Nanobody side chains at the surface of a DUF427 protein

The surface this nanobody covers is a patchwork of strands and loops, where aromatic rings and prolines lie alongside a stretch rich in arginine and lysine near the C-terminus. It belongs to a DUF427 domain-containing protein from Spirochaetia. Nothing here is measured: both structures and outcomes are computed predictions.

Target sequence: MAEHYAEIQKVEGPFRVEYNGNVLAESDYAMELQEYHPSYEFQPVYYLPDSALHKDEFQSNDHQTSCPIKGKAAYLDLKLDGETVENIAWTYPNPLESARELENTYAFDPAKKVKIFRNGEQITRWGIRKKS

Starting nanobody: EVQLVESGGGLVQPGGSLRLSCAASGFTLSKRLNSWVRQAPGKGLEWIGTIDQDGNTDYNPSLKSLVTISRDNSKNTLYLQMNSLRAEDTATYYCAAIPAPTDDTSSPAMFYWGQGTTVTVSS

Here is the predicted structure of the unmutated complex.
């Protein structure tokens, strides 16, 4: 099948997101987004509900990206201890129908040195690989 | 500001050809993998092909005889040449700039997508 699509499912945690030893979010569950592509393997991305965020440390910014599967992404900066980490997290405020289950959830960027834990184990694989 | 802008879409007759352009600004296309995808009405995204940093191309096997992807690095522009168009090629065509595959890259902030250009193949 030569289609690019995504499947979203609720998965059990607990999930914890940390930056520099500081807990940014905790949740009993996440929405797991798995993208499928004929030539690339996508690692799943975990989206935590809005209620899981320790929101005092985050600020919205003006950055936006667009995806024909998920819609327009809005981004958050982390402001912590005088440091700003730009675009550390993103959300889809008005997701497209195929991604409606991501409404009111947030994902974190492991490339920004965020650590994401599921069941106490750090998730260490992310990104896109060419299929072997 | 990062942008990808597709152009060149429109109405074309069956059997015709069309060249789509994707102009990038705010970043260098040739430092990324660049892809064309399309979405027919009511369907999922179909991958057309990818051109890598060195100019090597990889195509959807079902389309490879009909399409050619190229990039002009001096104009920071990606192209899609389509030939022998059929009604089933009616779709919105998107370009994307994707980080090179690494263990460190999965953020949508690292994926740049155009807004799409619509191609209608109709007699």
């Amino acid at each position: 099948m030569a289609e690019h699509y995504a499947e979203i499912q609720k998965v059990e945690g607990p999930f914890r997101v940390e930056y520099n030893g500081n807990v940014l979010a905790e949740s009993d569950y996440a929405m797991e987004l798995q993208e499928y592509h004929p030539s690339y393997e996508f690692q799943p991305v975990y989206y935590l509900p809005d209620s899981a965020l320790h929101k005092d440390e985050f600020q919205s910014n003006d950055h936006q990206t667009s995806c024909p599967i998920k819609g327009k992404a809005a981004y958050l900066d982390l402001k912590l201890d005088g440091e700003t980490v730009e675009n550390i997290a993103w959300t889809y405020p008005n997701p497209l129908e195929s991604a409606r289950e991501l409404e009111n959830t947030y994902a974190f960027d492991p490339a920004k040195k965020v650590k994401i834990f599921r069941n106490g184990e750090q998730i260490t694989r992310w990104g896109i690989r060419k299929k072997s | 500001e990062v942008q990808l802008v597709e152009s060149g879409g429109g109405l074309v007759q069956p059997g015709g050809s069309l060249r789509l352009s994707c102009a990038a600004s705010g970043f260098t296309l040739s430092k990324r993998l660049n892809s064309w995808v399309r979405q027919a009405p009511g369907k999922g995204l179909e991958w057309i092909g990818t051109i890598d940093q060195d100019g090597n191309t990889d195509y959807n096997p079902s389309l490879k005889s009909l399409v050619t992807i190229s990039r002009d690095n001096s104009k920071n522009t990606l192209y899609l040449q389509m030939n022998s168009l059929r009604a089933e090629d009616t779709a919105t065509y998107y370009c994307a700039a994707i980080p090179a595959p690494t263990d460190d890259t999965s953020s949508p902030a690292m994926f740049y997508w155009g807004q799409g250009t619509t191609v209608t193949v109709s007699s």

Numbering is sequential along each chain and follows no antibody scheme. Residues belong to the binder unless marked as the target's.

At the start, framework residues L45, Y94 and W113 gather around target P68, while W47 rests against target H37, P38 and S39. The long CDR3 loop reaches target W90, W126 and R129, among others. This design is the first running best.

1. Q: How does the mutant with T105S and S106D bind compared with the running best?

A: It is predicted to bind about as well. In CDR3, T105 shares a backbone hydrogen bond with target G127, and S106 lies against target W126. Afterward, S105 only grazes target A111 and K113, and D106 has no stable partner. The original contacts appear dispensable, but the pair is not kept.

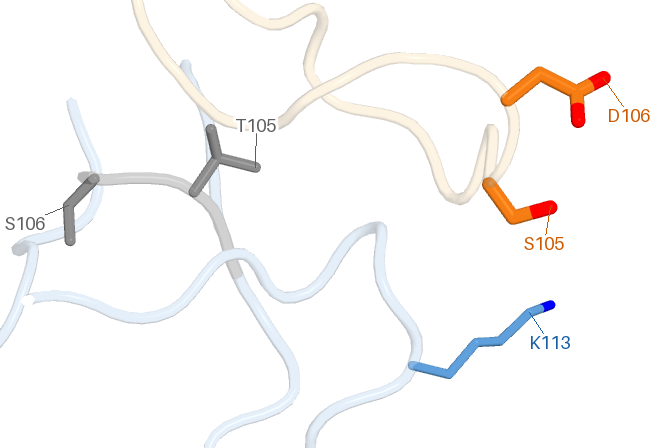
T105S and S106D near target K113, with the old binder laid onto the new pose, old side chains in gray, new ones in orange and the target in blue. Each close-up shows one of several predicted models, with close polar atoms joined by dashes; the text counts only contacts that most of the models share.

2. Q: How does D103Y alter the interaction with the target?

A: The modelled interaction is diminished, so D103 stays. This CDR3 aspartate forms a salt bridge with target R129 and a backbone hydrogen bond to target W126. Tyrosine removes the charge and adds a bulky ring, but the mutant cannot be placed reliably, leaving the cause uncertain.

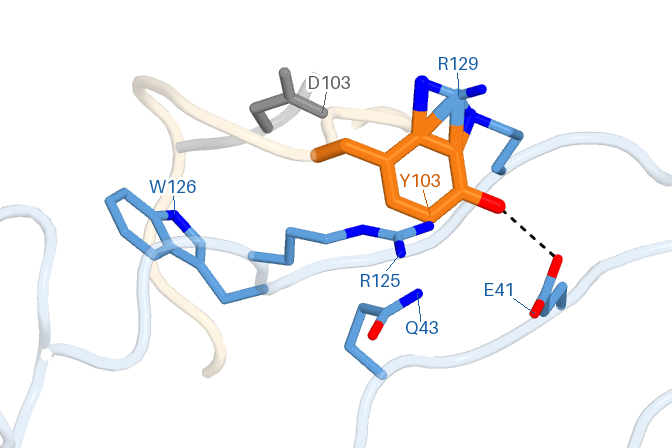
D103Y with target E41, Q43, R125, W126 and R129.

3. Q: What happens to affinity when S106L is introduced?

A: Predicted affinity holds steady, and the running best stands. Leucine offers more hydrophobic surface where serine meets target W126, but the resulting pose is too uncertain to show whether that surface is used.

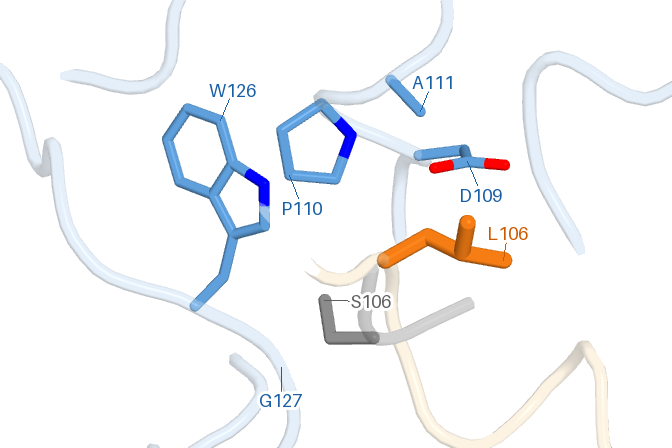
S106L with target D109, P110, A111, W126 and G127.

4. Q: Is D103V predicted to strengthen or weaken binding?

A: Neither; predicted binding stays about the same, and valine is not adopted. It gives up the salt bridge and hydrogen bond, merely brushing target W126 through R129. Losing the charge is therefore unlikely to explain D103Y by itself, and tyrosine's bulk is a more plausible cause.

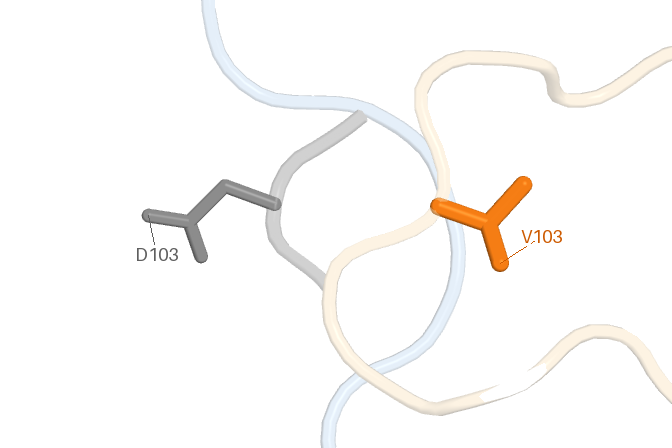
D103V, with the old binder laid onto the new pose and no target residue close enough to draw.

5. Q: Does the mutant with T50M and A109W outperform the running best?

A: No, it is predicted to underperform and is set aside. T50 in CDR2 lightly touches target Y40, while A109 in CDR3 sits against target Y75 and makes a backbone hydrogen bond to it. Both replacements add bulk, so crowding is possible, but there is no dependable pose and neither can be blamed alone.

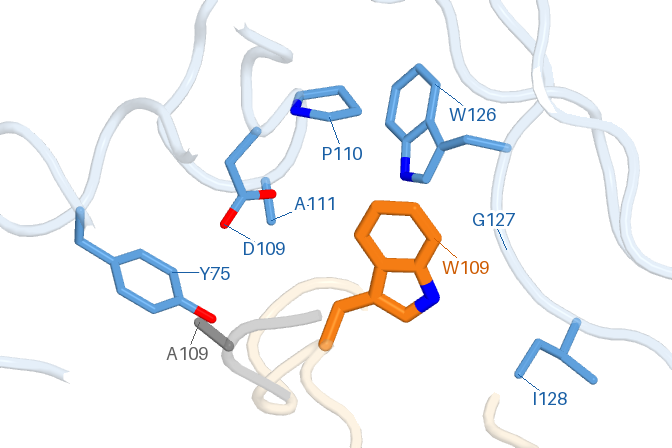
A109W laid onto the earlier design's pose, with target residues including Y75, D109 and W126.

6. Q: True or false: L33V with P101E strengthens binding.

A: True, predicted binding improves, and this mutant becomes the running best. In CDR1, V33 settles against target Y40, which leucine only skims, suggesting that the shorter, branched side chain suits the ring. In CDR3, proline's packing against target R129 gives way to glancing contact between E101 and target I128 and R129. Glutamate may suit this basic stretch, though the two replacements' effects cannot be separated.

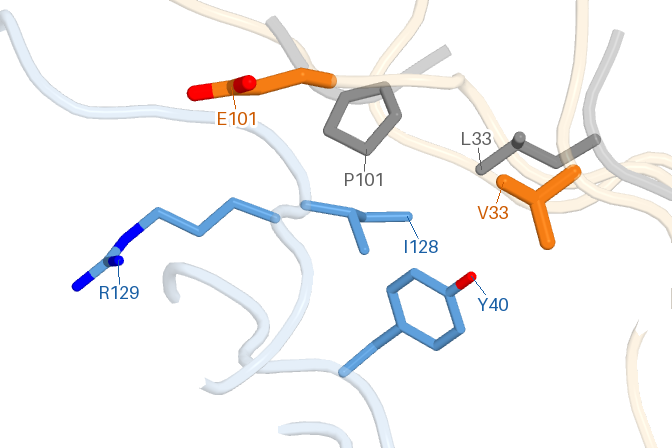
P101E and L33V with target Y40, I128 and R129.

7. Q: How does binding with D104K and F111W compare with the running best?

A: The mutant is expected to bind much the same and is not kept. D104 grazes target T124 and W126, whereas K104 lies along target R125 and W126. At position 111, the larger ring keeps target F42 but trades target I128 for H4 and E35. These rearranged CDR3 contacts bring no evident net benefit.

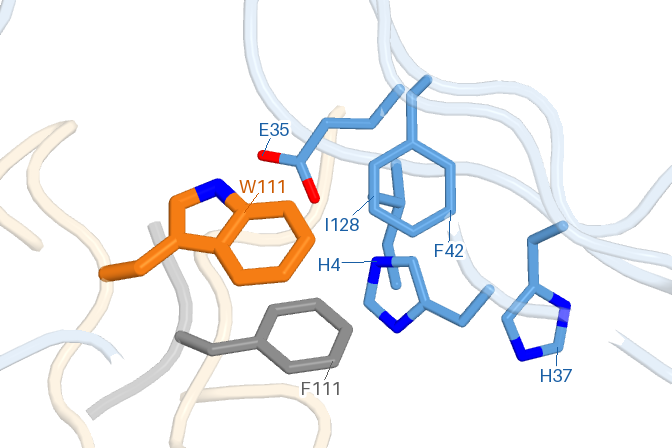
F111W with target H4, E35, H37, F42 and I128.

8. Q: What does I98V do to the interaction?

A: It leaves the computed interaction essentially unaltered, so I98 remains. At the base of CDR3, isoleucine rests on target Y40, while the smaller valine rests on target I128. One hydrophobic contact may compensate for the other. E101 also gains packing against target R125, I128 and R129, without apparent benefit.

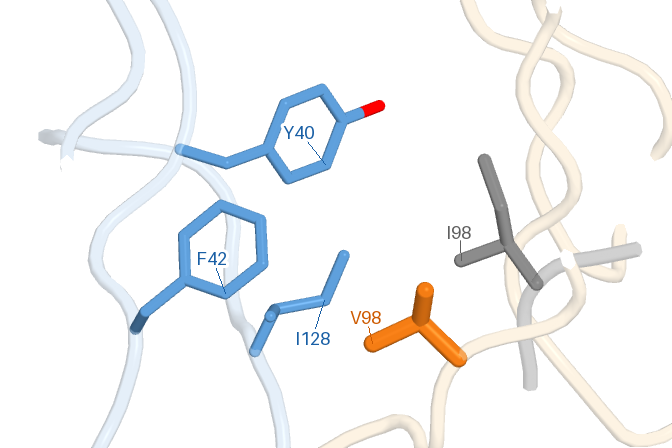
I98V with target Y40, F42 and I128.

9. Q: How does affinity respond to A109L?

A: Predicted affinity stays level, and alanine is retained. In the running best, A109 lies against target W126. Leucine keeps that contact, reaches target V45, W90 and P110, and makes a backbone hydrogen bond to target D109. There seems to be room for it, but the contacts do not explain why filling that room brings no gain.

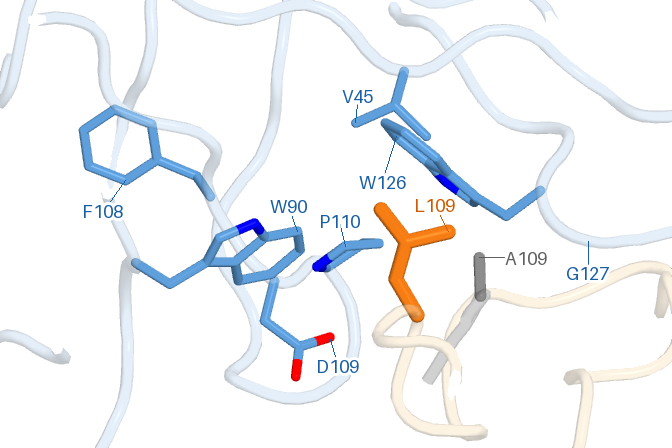
A109L with target residues including V45, W90, D109, P110 and W126.

10. Q: Are T102Y and D104W together predicted to strengthen or weaken binding?

A: They are predicted to weaken it and are dropped. W104 spreads over target P110, T124, R125 and W126 and bonds to the backbone of target T124, far more contact than aspartate makes. However, Y102 loses threonine's backbone hydrogen bond with target I128 and only skims target T124 through W126. W47 also leaves target P38. These losses may outweigh the new aromatic packing.

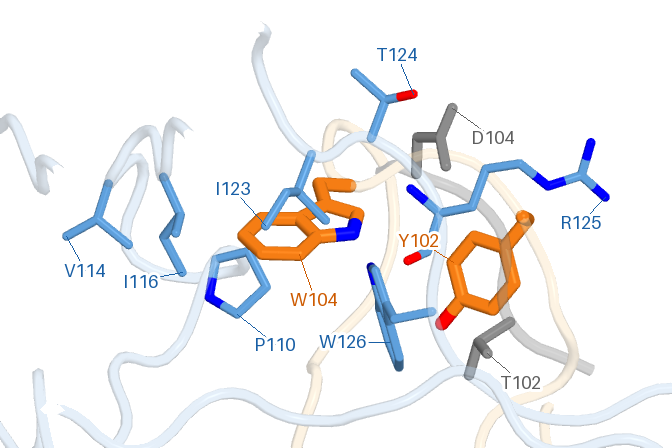
D104W and T102Y with target residues including P110, T124, R125 and W126.

11. Q: Does T50M paired with P108V beat the running best?

A: No, modelled binding is poorer, and neither is kept. Beforehand, T50 just reaches target Y40, and P108 brushes target D109 and A111. The mutant's pose is unreliable. Removing proline could loosen CDR3, and T50M is suspect because it also appears in mutant 5, but neither is tested alone.

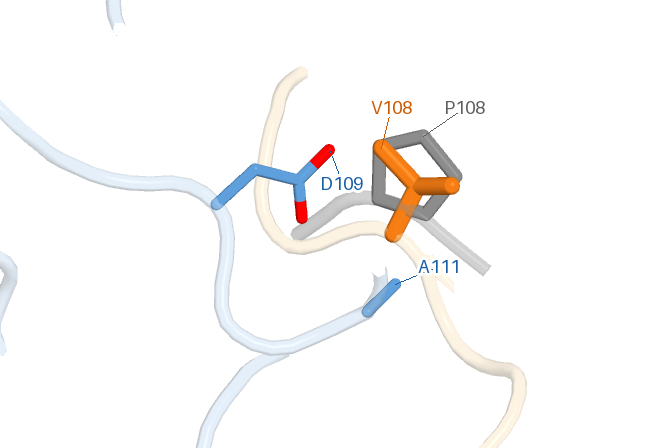
P108V with target D109 and A111.

12. Q: True or false: V33I with A109R strengthens binding.

A: False; predicted binding is essentially unchanged, and the running best stands. I33 keeps valine's contact with target Y40 and adds target I128. R109 keeps alanine's contact with target W126 and adds target P110. In this pairing, both positions seem to tolerate a larger side chain without profiting from it.

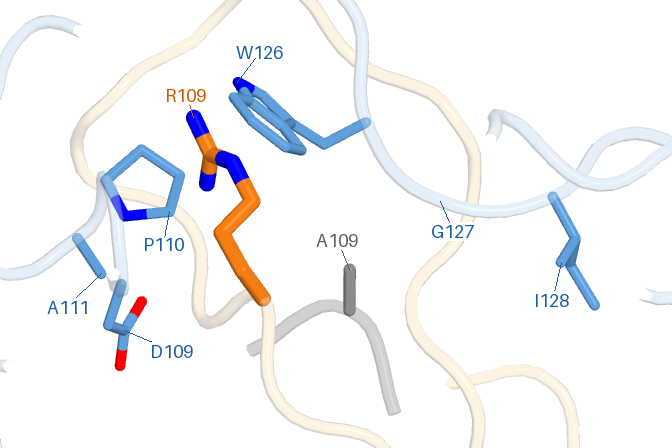
A109R with target residues including D109, P110 and W126.

13. Q: How does the S107V mutant bind relative to the running best?

A: It is predicted to bind far more tightly and becomes the running best. S107 hardly reaches target A111, whereas V107 makes a backbone hydrogen bond to target W126. Elsewhere, P99 gains packing against target W126, E101 a backbone hydrogen bond to target R125, and W47 contact with target S39. Valine's side chain cannot hydrogen bond, but its branching restricts the backbone, so it may favor a CDR3 shape that fits this target loop.

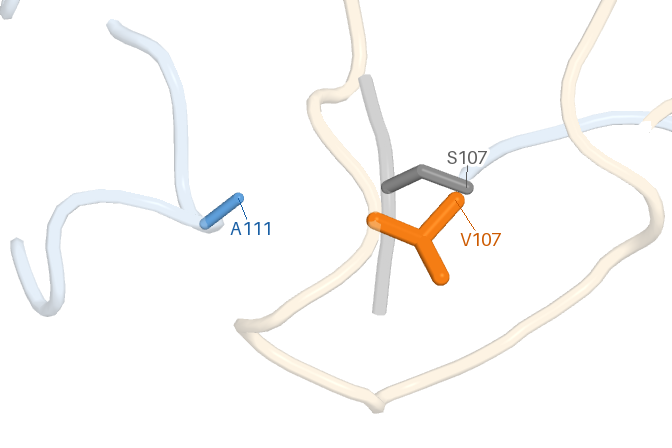
S107V with target A111.

14. Q: How do D58Q and F111S together alter the interaction?

A: The computed interaction is enhanced, and both are carried forward. In CDR2, D58 has a hydrogen bond to target S39 and a salt bridge with target K130, while Q58 only grazes those two and target Y40. F111 lies against target E35 and F42, while S111 has no lasting contact. E101 also loses hydrogen bonds to target Q43 and R125, and M110 leaves target Y75. These losses do not explain the improvement.

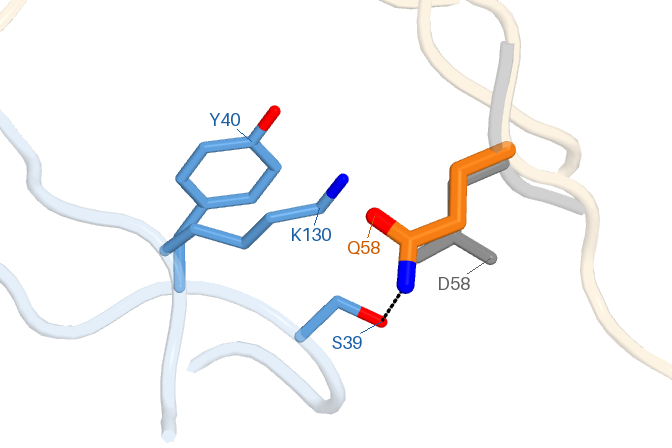
D58Q with target S39, Y40 and K130.

15. Q: What happens to affinity when T102G and M110G are introduced?

A: Predicted affinity falls sharply, and the pair is discarded. T102 packs against target W126 and bonds to its backbone, while M110 leans on target W90. The glycines scarcely touch these tryptophans. Despite some new contacts elsewhere, P99 also loses target W126, and D103 its salt bridge with target R125. Lost packing and a floppier CDR3 probably contribute, though each replacement's share is unknown.

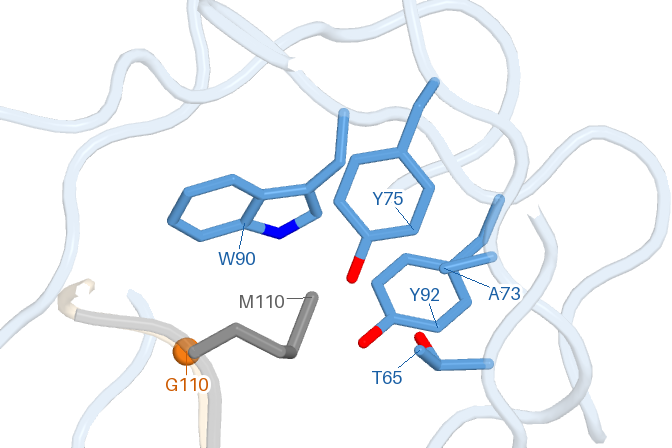
M110G with target T65, A73, Y75, W90 and Y92.

The best design overall is mutant 14, which carries L33V, D58Q, P101E, S107V and F111S. It ranks far above the start, and its interface is predicted with confidence.

Final nanobody: EVQLVESGGGLVQPGGSLRLSCAASGFTLSKRVNSWVRQAPGKGLEWIGTIDQDGNTQYNPSLKSLVTISRDNSKNTLYLQMNSLRAEDTATYYCAAIPAETDDTSVPAMSYWGQGTTVTVSS

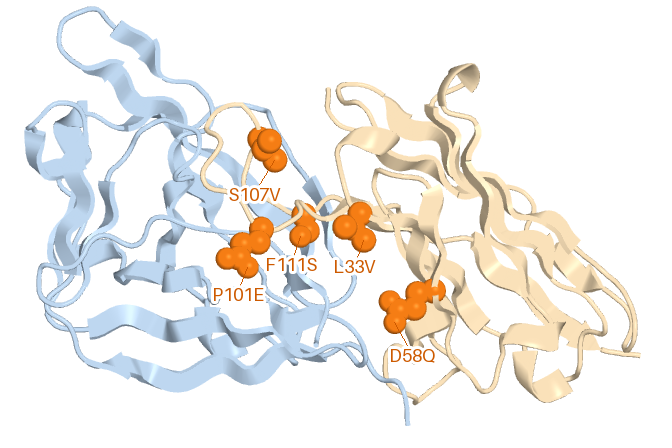
The final complex, with the target pale blue, the binder pale orange and side chains that differ from the start as orange spheres.

What does this target want from a binder? The predictions favor a CDR3 that follows the target's backbone from R125 to R129. P99 and E101 form hydrogen bonds with target I128, and T102 and V107 with target W126. Valine at 107 has the clearest support of any single replacement. Acidic E101 and D103 pair with the target's arginines, although the charge at 103 appears optional in the starting design.

Around that loop, the favored design relies on hydrophobic contact: a branched aliphatic side chain at 33 against target Y40, I98 against target F42 and I128, and M110 against target W90. Framework L45, Y94 and W113 cover target P68, and W47 covers target H37 through S39, though none of these four is varied here. Glutamine at 58 and serine at 111 are favored as a pair.

The predictions argue against tyrosine at 103, glycines at both 102 and 110, large aromatics at both 102 and 104, and T50M combined with A109W or P108V. Added bulk tends to bring no predicted gain, so the fit of CDR3 appears to matter more than how much surface its side chains touch.